The binder covers a largely hydrophobic surface on U6 snRNA-associated Sm-like protein LSm8 from Neocallimastigaceae, made up of several strands, the N-terminus and a long C-terminal stretch of helix and loop. It is a 79-residue minibinder that meets this surface mainly with its first and third helices.

Target sequence: MANLQDYVDQHISVITNDGRVIIGVLKGYDQATNIILEHSVERIFRPTEGVESSELGLHIIRGDNIAIVGQIDVEEDESIDWSLVQANPILPVNYNLK

Starting binder: DKIKEQYEKVVRLFYNPLKASIELQVELKGLSEERAEELLQIAEQLYRRAYEMVENAKSKQEIQEAFDEFTYEILNVLN

Structure prediction before any mutation:
């Protein structure tokens, strides 16, 4: 059974409702699932260039903006050559509810 | 193919947090264990489909289509 406390001090990935991909070390959270990440990095997907990584440092994500949250395999993340990954930005949640 | 390998790793990098997120919703949002198991099966099917589409792709366009389909679908698993 997953518990958010188990992710504290672990590398996690968050995908937001607006399609941002942010990876960092979970340092704190509250009952509304607002979270604080340290050493956070945003992975910016671009269809004609490799993924750009933007350092955000200490970053707070509101719980109501979290679509996906979970622990990642740091070794696998570090093994990826992001310059070879070209993809469209992730579409926001509810894109098709027009 | 070294390029395909990167996309397969990224698909897996999204798949693992999706599984964790489904399990977390049982604890935090009252998602039933039965529904969580259904969503975990859907997540595994999405992962396997994305992996197979990347492996069988014949062009960069097909790889990007596989990735776009996967990312669209995983964000809608929990909605």

All structures and outcomes here come from comparing computed models of the interface, and none is measured. Each round makes an edit to the current lead, initially the starting binder, and only a predicted improvement is carried forward.

## Round 1: p.Arg12Lys

In the p.Arg12Lys variant, predicted binding is about as strong as in the current lead. Arginine on the binder's first helix lies against target Glu76 and forms a salt bridge with it. Lysine does both too, so either positive side chain seems to serve.

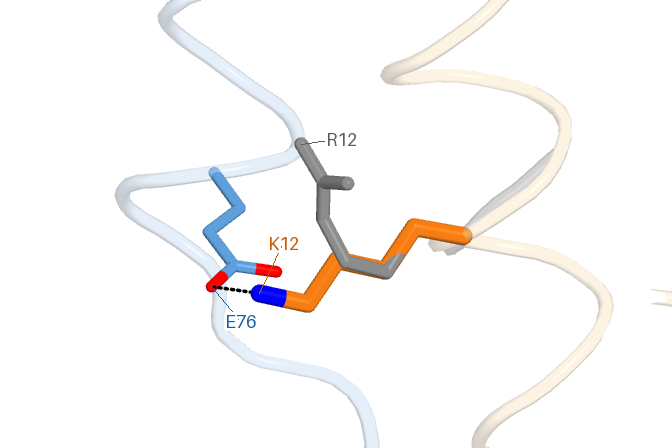
The p.Arg12Lys edit beside target Glu76, with the old side chain gray, the new one orange and the target blue. In every panel, a dashed line is a polar contact in that particular model; the text counts only contacts that most of the models share.

## Round 2: p.Glu27Arg

If p.Glu27Arg is applied, binding is expected to stay flat. Glutamate only grazes target Ala2, while arginine rests against target Asn3, and a backbone hydrogen bond between binder Ser21 and target Val69 is lost. Reversing this first-helix charge brings no evident benefit.

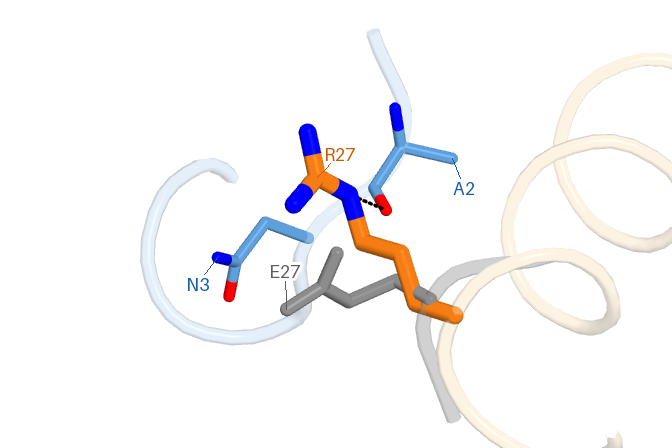
The p.Glu27Arg edit with target Ala2 and Asn3.

## Round 3: p.Lys9Leu

Consider p.Lys9Leu: modelled affinity is neither raised nor lowered appreciably. Leucine keeps this first-helix position in contact with target Glu76 and Ile80 but cannot make lysine's hydrogen bond to target Ser79. That bond appears dispensable when a hydrocarbon chain fills the space.

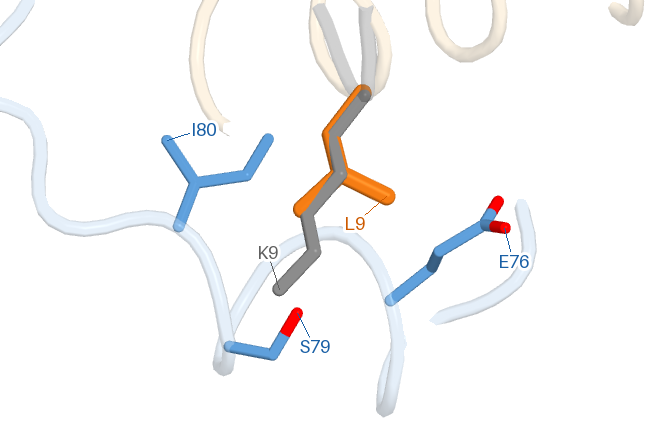
The p.Lys9Leu edit with target Glu76, Ser79 and Ile80.

## Round 4: p.Asp68Glu

Applied to the third helix, p.Asp68Glu yields a tighter predicted binder, which becomes the current lead. Aspartate already touches and hydrogen-bonds to Asn88 in the target's C-terminal loop. Glutamate, one methylene longer, keeps those interactions, adds a bond to that residue's backbone and reaches target Ala87.

Elsewhere, binder Lys9 gains a hydrogen bond to the target backbone, while binder Ser21 and Gln64 lose such bonds. The extra reach might help, as might glutamate's greater preference for helices.

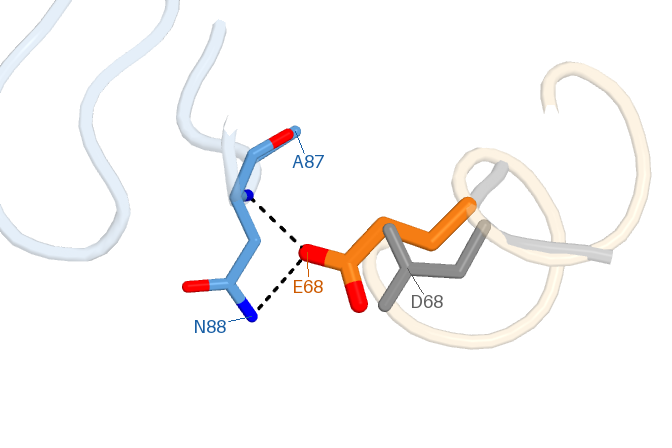
The p.Asp68Glu edit with target Ala87 and Asn88.

## Round 5: p.Glu68Lys

It would seem that p.Glu68Lys leaves predicted affinity where it was. Lysine gives up glutamate's hydrogen bonds and its contact with target Ala87, and merely brushes target Asn88. New contacts elsewhere, including binder Val10 against target Phe45, may compensate. Glu68 stays in the binder, but its bonds look less decisive than they first appear.

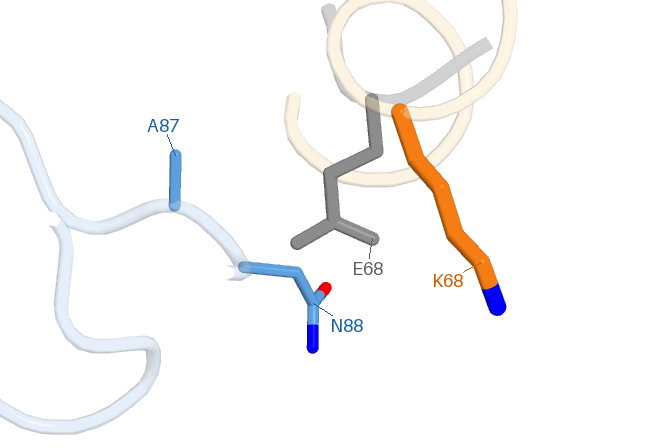
The p.Glu68Lys edit with target Ala87 and Asn88.

## Round 6: p.Phe67Met

With p.Phe67Met, the computed hold on the target is about as strong as the current lead's. The phenylalanine ring on the third helix sits against target Phe45 and Ala87, whereas methionine only skims the latter. Methionine is still large and nonpolar, and binder Val10 picks up contact with target Phe45, which may soften the loss.

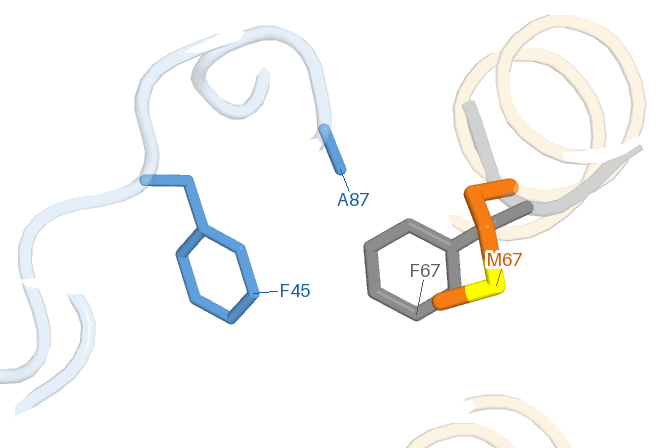
The p.Phe67Met edit with target Phe45 and Ala87.

## Round 7: p.Leu28Asp

If the binder takes p.Leu28Asp, predicted binding stays level. Leucine on the first helix hardly reaches target Thr33, and aspartate makes no lasting contact. The new charge is probably tolerated because it sits at the rim, where water can surround it.

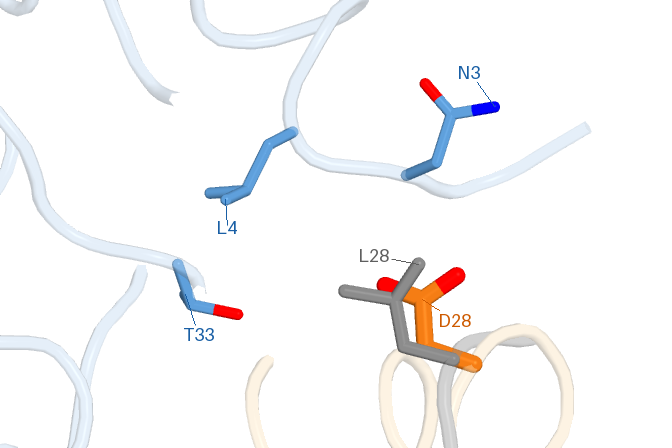
The p.Leu28Asp edit with target Asn3, Leu4 and Thr33.

## Round 8: p.Glu68Ser

Take p.Glu68Ser: relative to the current lead, expected affinity is essentially unchanged. Serine hydrogen-bonds to target Asn88 but lacks glutamate's backbone bond and close packing. Since serine and lysine both match glutamate, the gain in round 4 may owe more to removing aspartate, a poor helix former, than to any particular new contact.

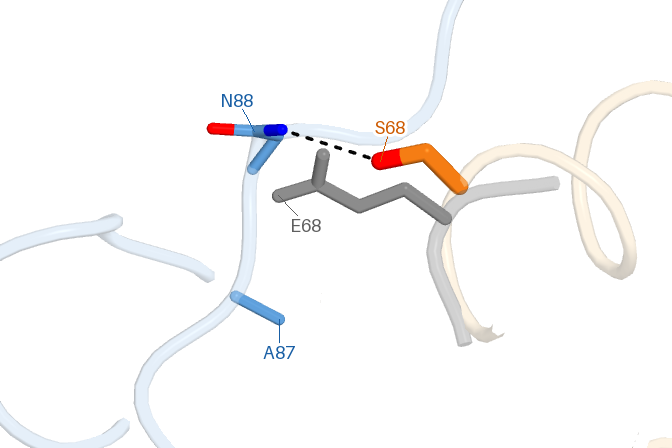
The p.Glu68Ser edit with target Ala87 and Asn88.

## Round 9: p.Pro17Asp

The p.Pro17Asp edit yields a binder modelled as roughly equivalent to the current lead. Proline in the first helix lies over Gly70 on a target strand. Aspartate instead touches target Ile68 and hydrogen-bonds to target Ser13, while binder Lys9 and Arg12 lose their packing against target Glu76. The gains and losses may cancel.

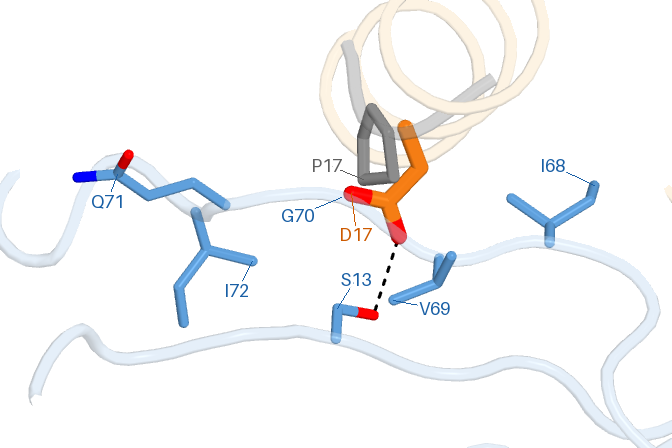
The p.Pro17Asp edit with target Ser13 and Ile68 through Ile72.

## Round 10: p.Leu75Met

It appears that p.Leu75Met leaves predicted affinity higher, and this variant becomes the current lead. Leucine on the third helix nestles among target Ile15, Ile68, Ile90 and Val93, where the strands meet the C-terminal loop. Methionine lets go of target Ile68, keeps the others and extends to target Asn17 and Ala67. Binder Leu24 also gains contact with target Tyr7.

A plausible reading is that a longer, unbranched side chain follows this mostly nonpolar surface more closely than branched leucine can.

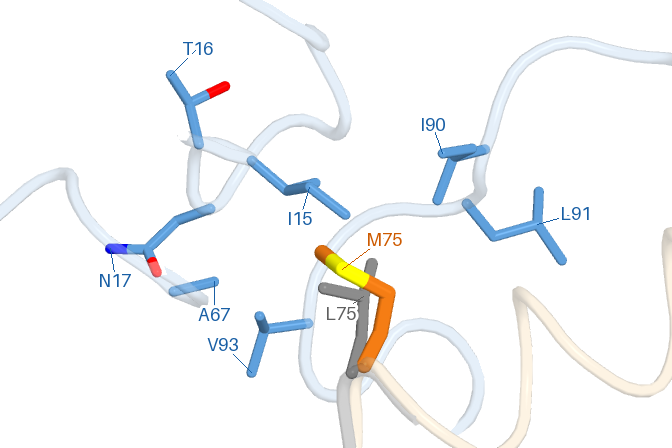
The p.Leu75Met edit with target residues including Ile15, Asn17, Ala67, Ile90 and Val93.

## Round 11: p.Asn79Gln

In the p.Asn79Gln variant, modelled binding is about as strong as in the current lead. The binder's last residue leans on target Val93 with either amide side chain, and the added length finds no new partner.

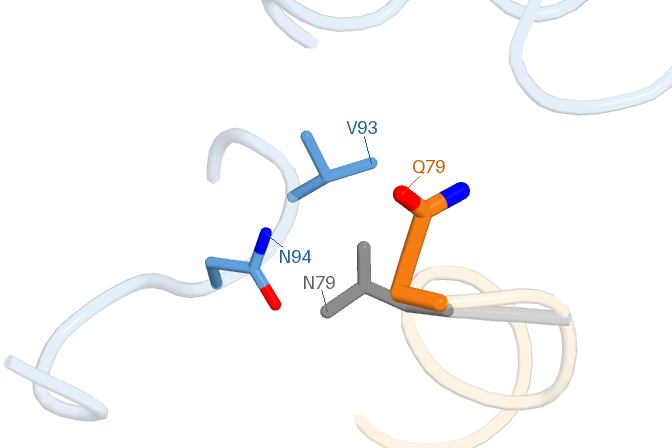
The p.Asn79Gln edit with target Val93 and Asn94.

## Round 12: p.Tyr7Thr

If p.Tyr7Thr is applied, binding is predicted to go down. Tyrosine reaches from the first helix to lie against target Val85 and hydrogen-bond to the backbone of target Gln86. Threonine has no stable contact, and binder Lys2, Leu13 and Phe14 also lose some packing, despite gains elsewhere. Threonine carries a hydroxyl too, but is probably too short to bring it to the loop.

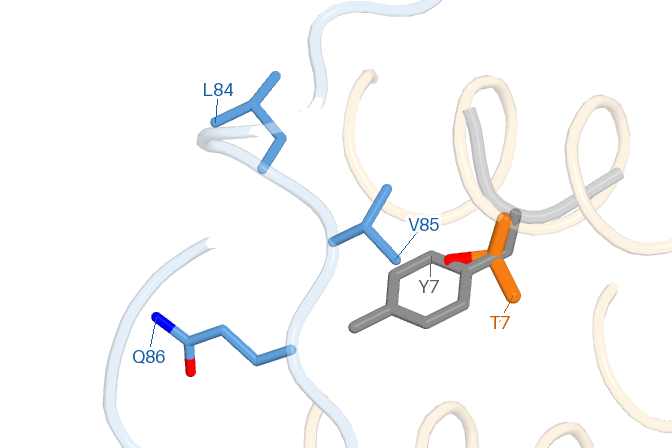
The p.Tyr7Thr edit with target Leu84, Val85 and Gln86.

## Round 13: p.Tyr7Glu

Consider p.Tyr7Glu: against the current lead, computed affinity is lowered. Glutamate makes only glancing contact with target Val85 and Gln86, and tyrosine's hydrogen bond is gone. Being longer than threonine is apparently not enough, which suggests that this loop suits a broad ring tipped with a hydrogen-bond donor. These variants do not separate the ring's contribution from the hydroxyl's.

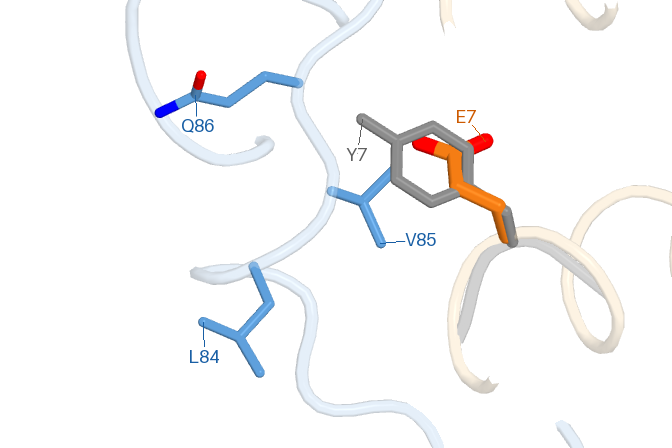
The p.Tyr7Glu edit with target Leu84, Val85 and Gln86.

## Round 14: p.Glu23Val

Applied to the first helix, p.Glu23Val yields a binder predicted to be on a par with the current lead. Both side chains scarcely meet target Ala2, so there is probably little surface for a hydrophobic replacement to bury.

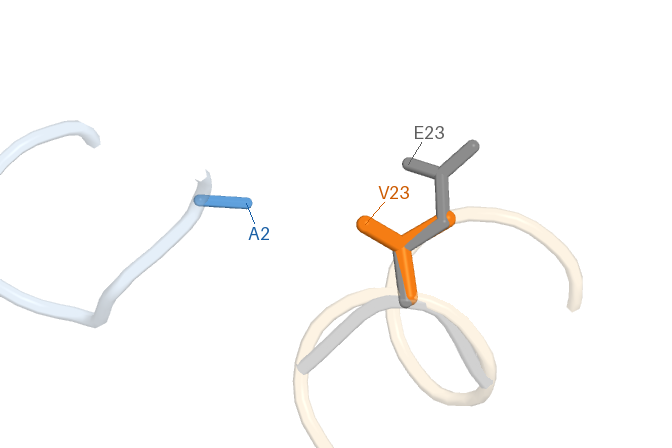
The p.Glu23Val edit with target Ala2.

## Round 15: p.Phe67Ala

It would seem that p.Phe67Ala leaves modelled affinity lower. The ring's contacts with target Phe45 and Ala87 disappear, and alanine's methyl group replaces neither. Given that methionine is tolerated here in an earlier lead, the likely requirement is nonpolar bulk, aromatic or otherwise.

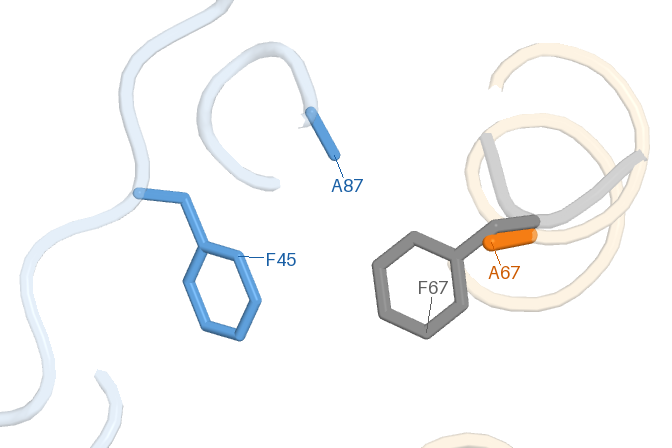
The p.Phe67Ala edit with target Phe45 and Ala87.

## Round 16: p.Glu27Gln

With p.Glu27Gln, the predicted hold on the target about matches the current lead's. Glutamate lightly brushes target Met1, Ala2 and Asn3, and glutamine does the same with the first two. Together with the arginine result, this suggests that charge matters little here.

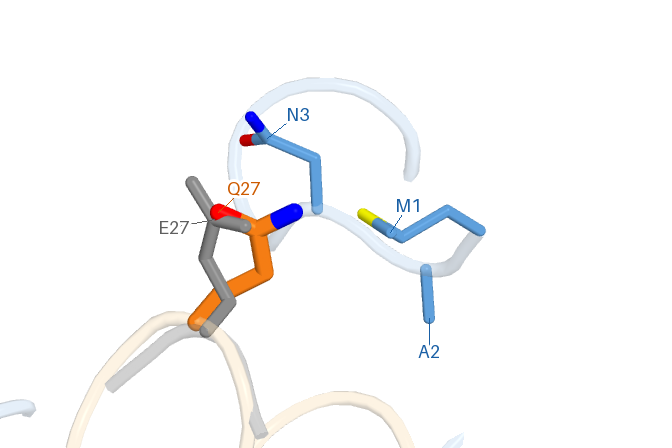
The p.Glu27Gln edit with target Met1, Ala2 and Asn3.

## The final design and what the predictions favor

The best design is p.Asp68Glu/p.Leu75Met, which is predicted to bind far better than the starting binder and has a confidently modelled interface.

Final binder: DKIKEQYEKVVRLFYNPLKASIELQVELKGLSEERAEELLQIAEQLYRRAYEMVENAKSKQEIQEAFEEFTYEIMNVLN

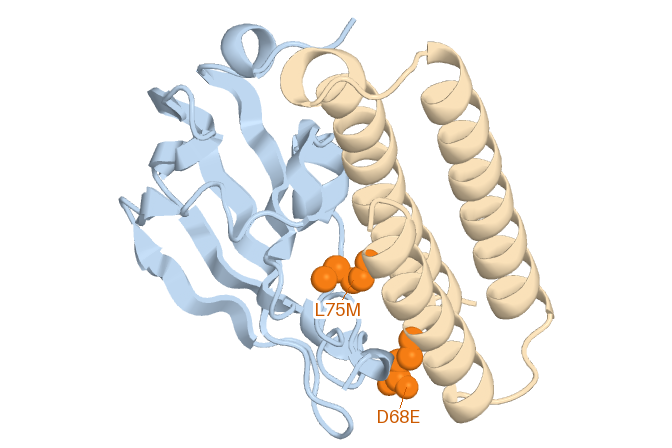
The whole final complex, with the target pale blue, the binder pale orange and the p.Asp68Glu/p.Leu75Met side chains as orange spheres.

The predictions favor large side chains against the target's C-terminal loop and neighboring strands. In the binder, that means tyrosine at position 7 for target Val85 and Gln86, phenylalanine or methionine at 67 near target Phe45 and Ala87, and methionine over leucine at 75 among target Ile15, Ile90 and Val93. Binder Val10, Leu13, Phe14, Leu18 and Ile74 supply further hydrophobic contact, although no edit tests them.

Polar positions are more forgiving. At binder position 68, facing target Asn88, the predictions prefer glutamate to aspartate, with lysine and serine doing about as well as glutamate. The replacements tried at binder positions 9, 12, 17, 23, 27, 28 and 79 make little difference. What the predictions argue against is threonine or glutamate in place of binder Tyr7, alanine in place of binder Phe67, and a return to aspartate at 68.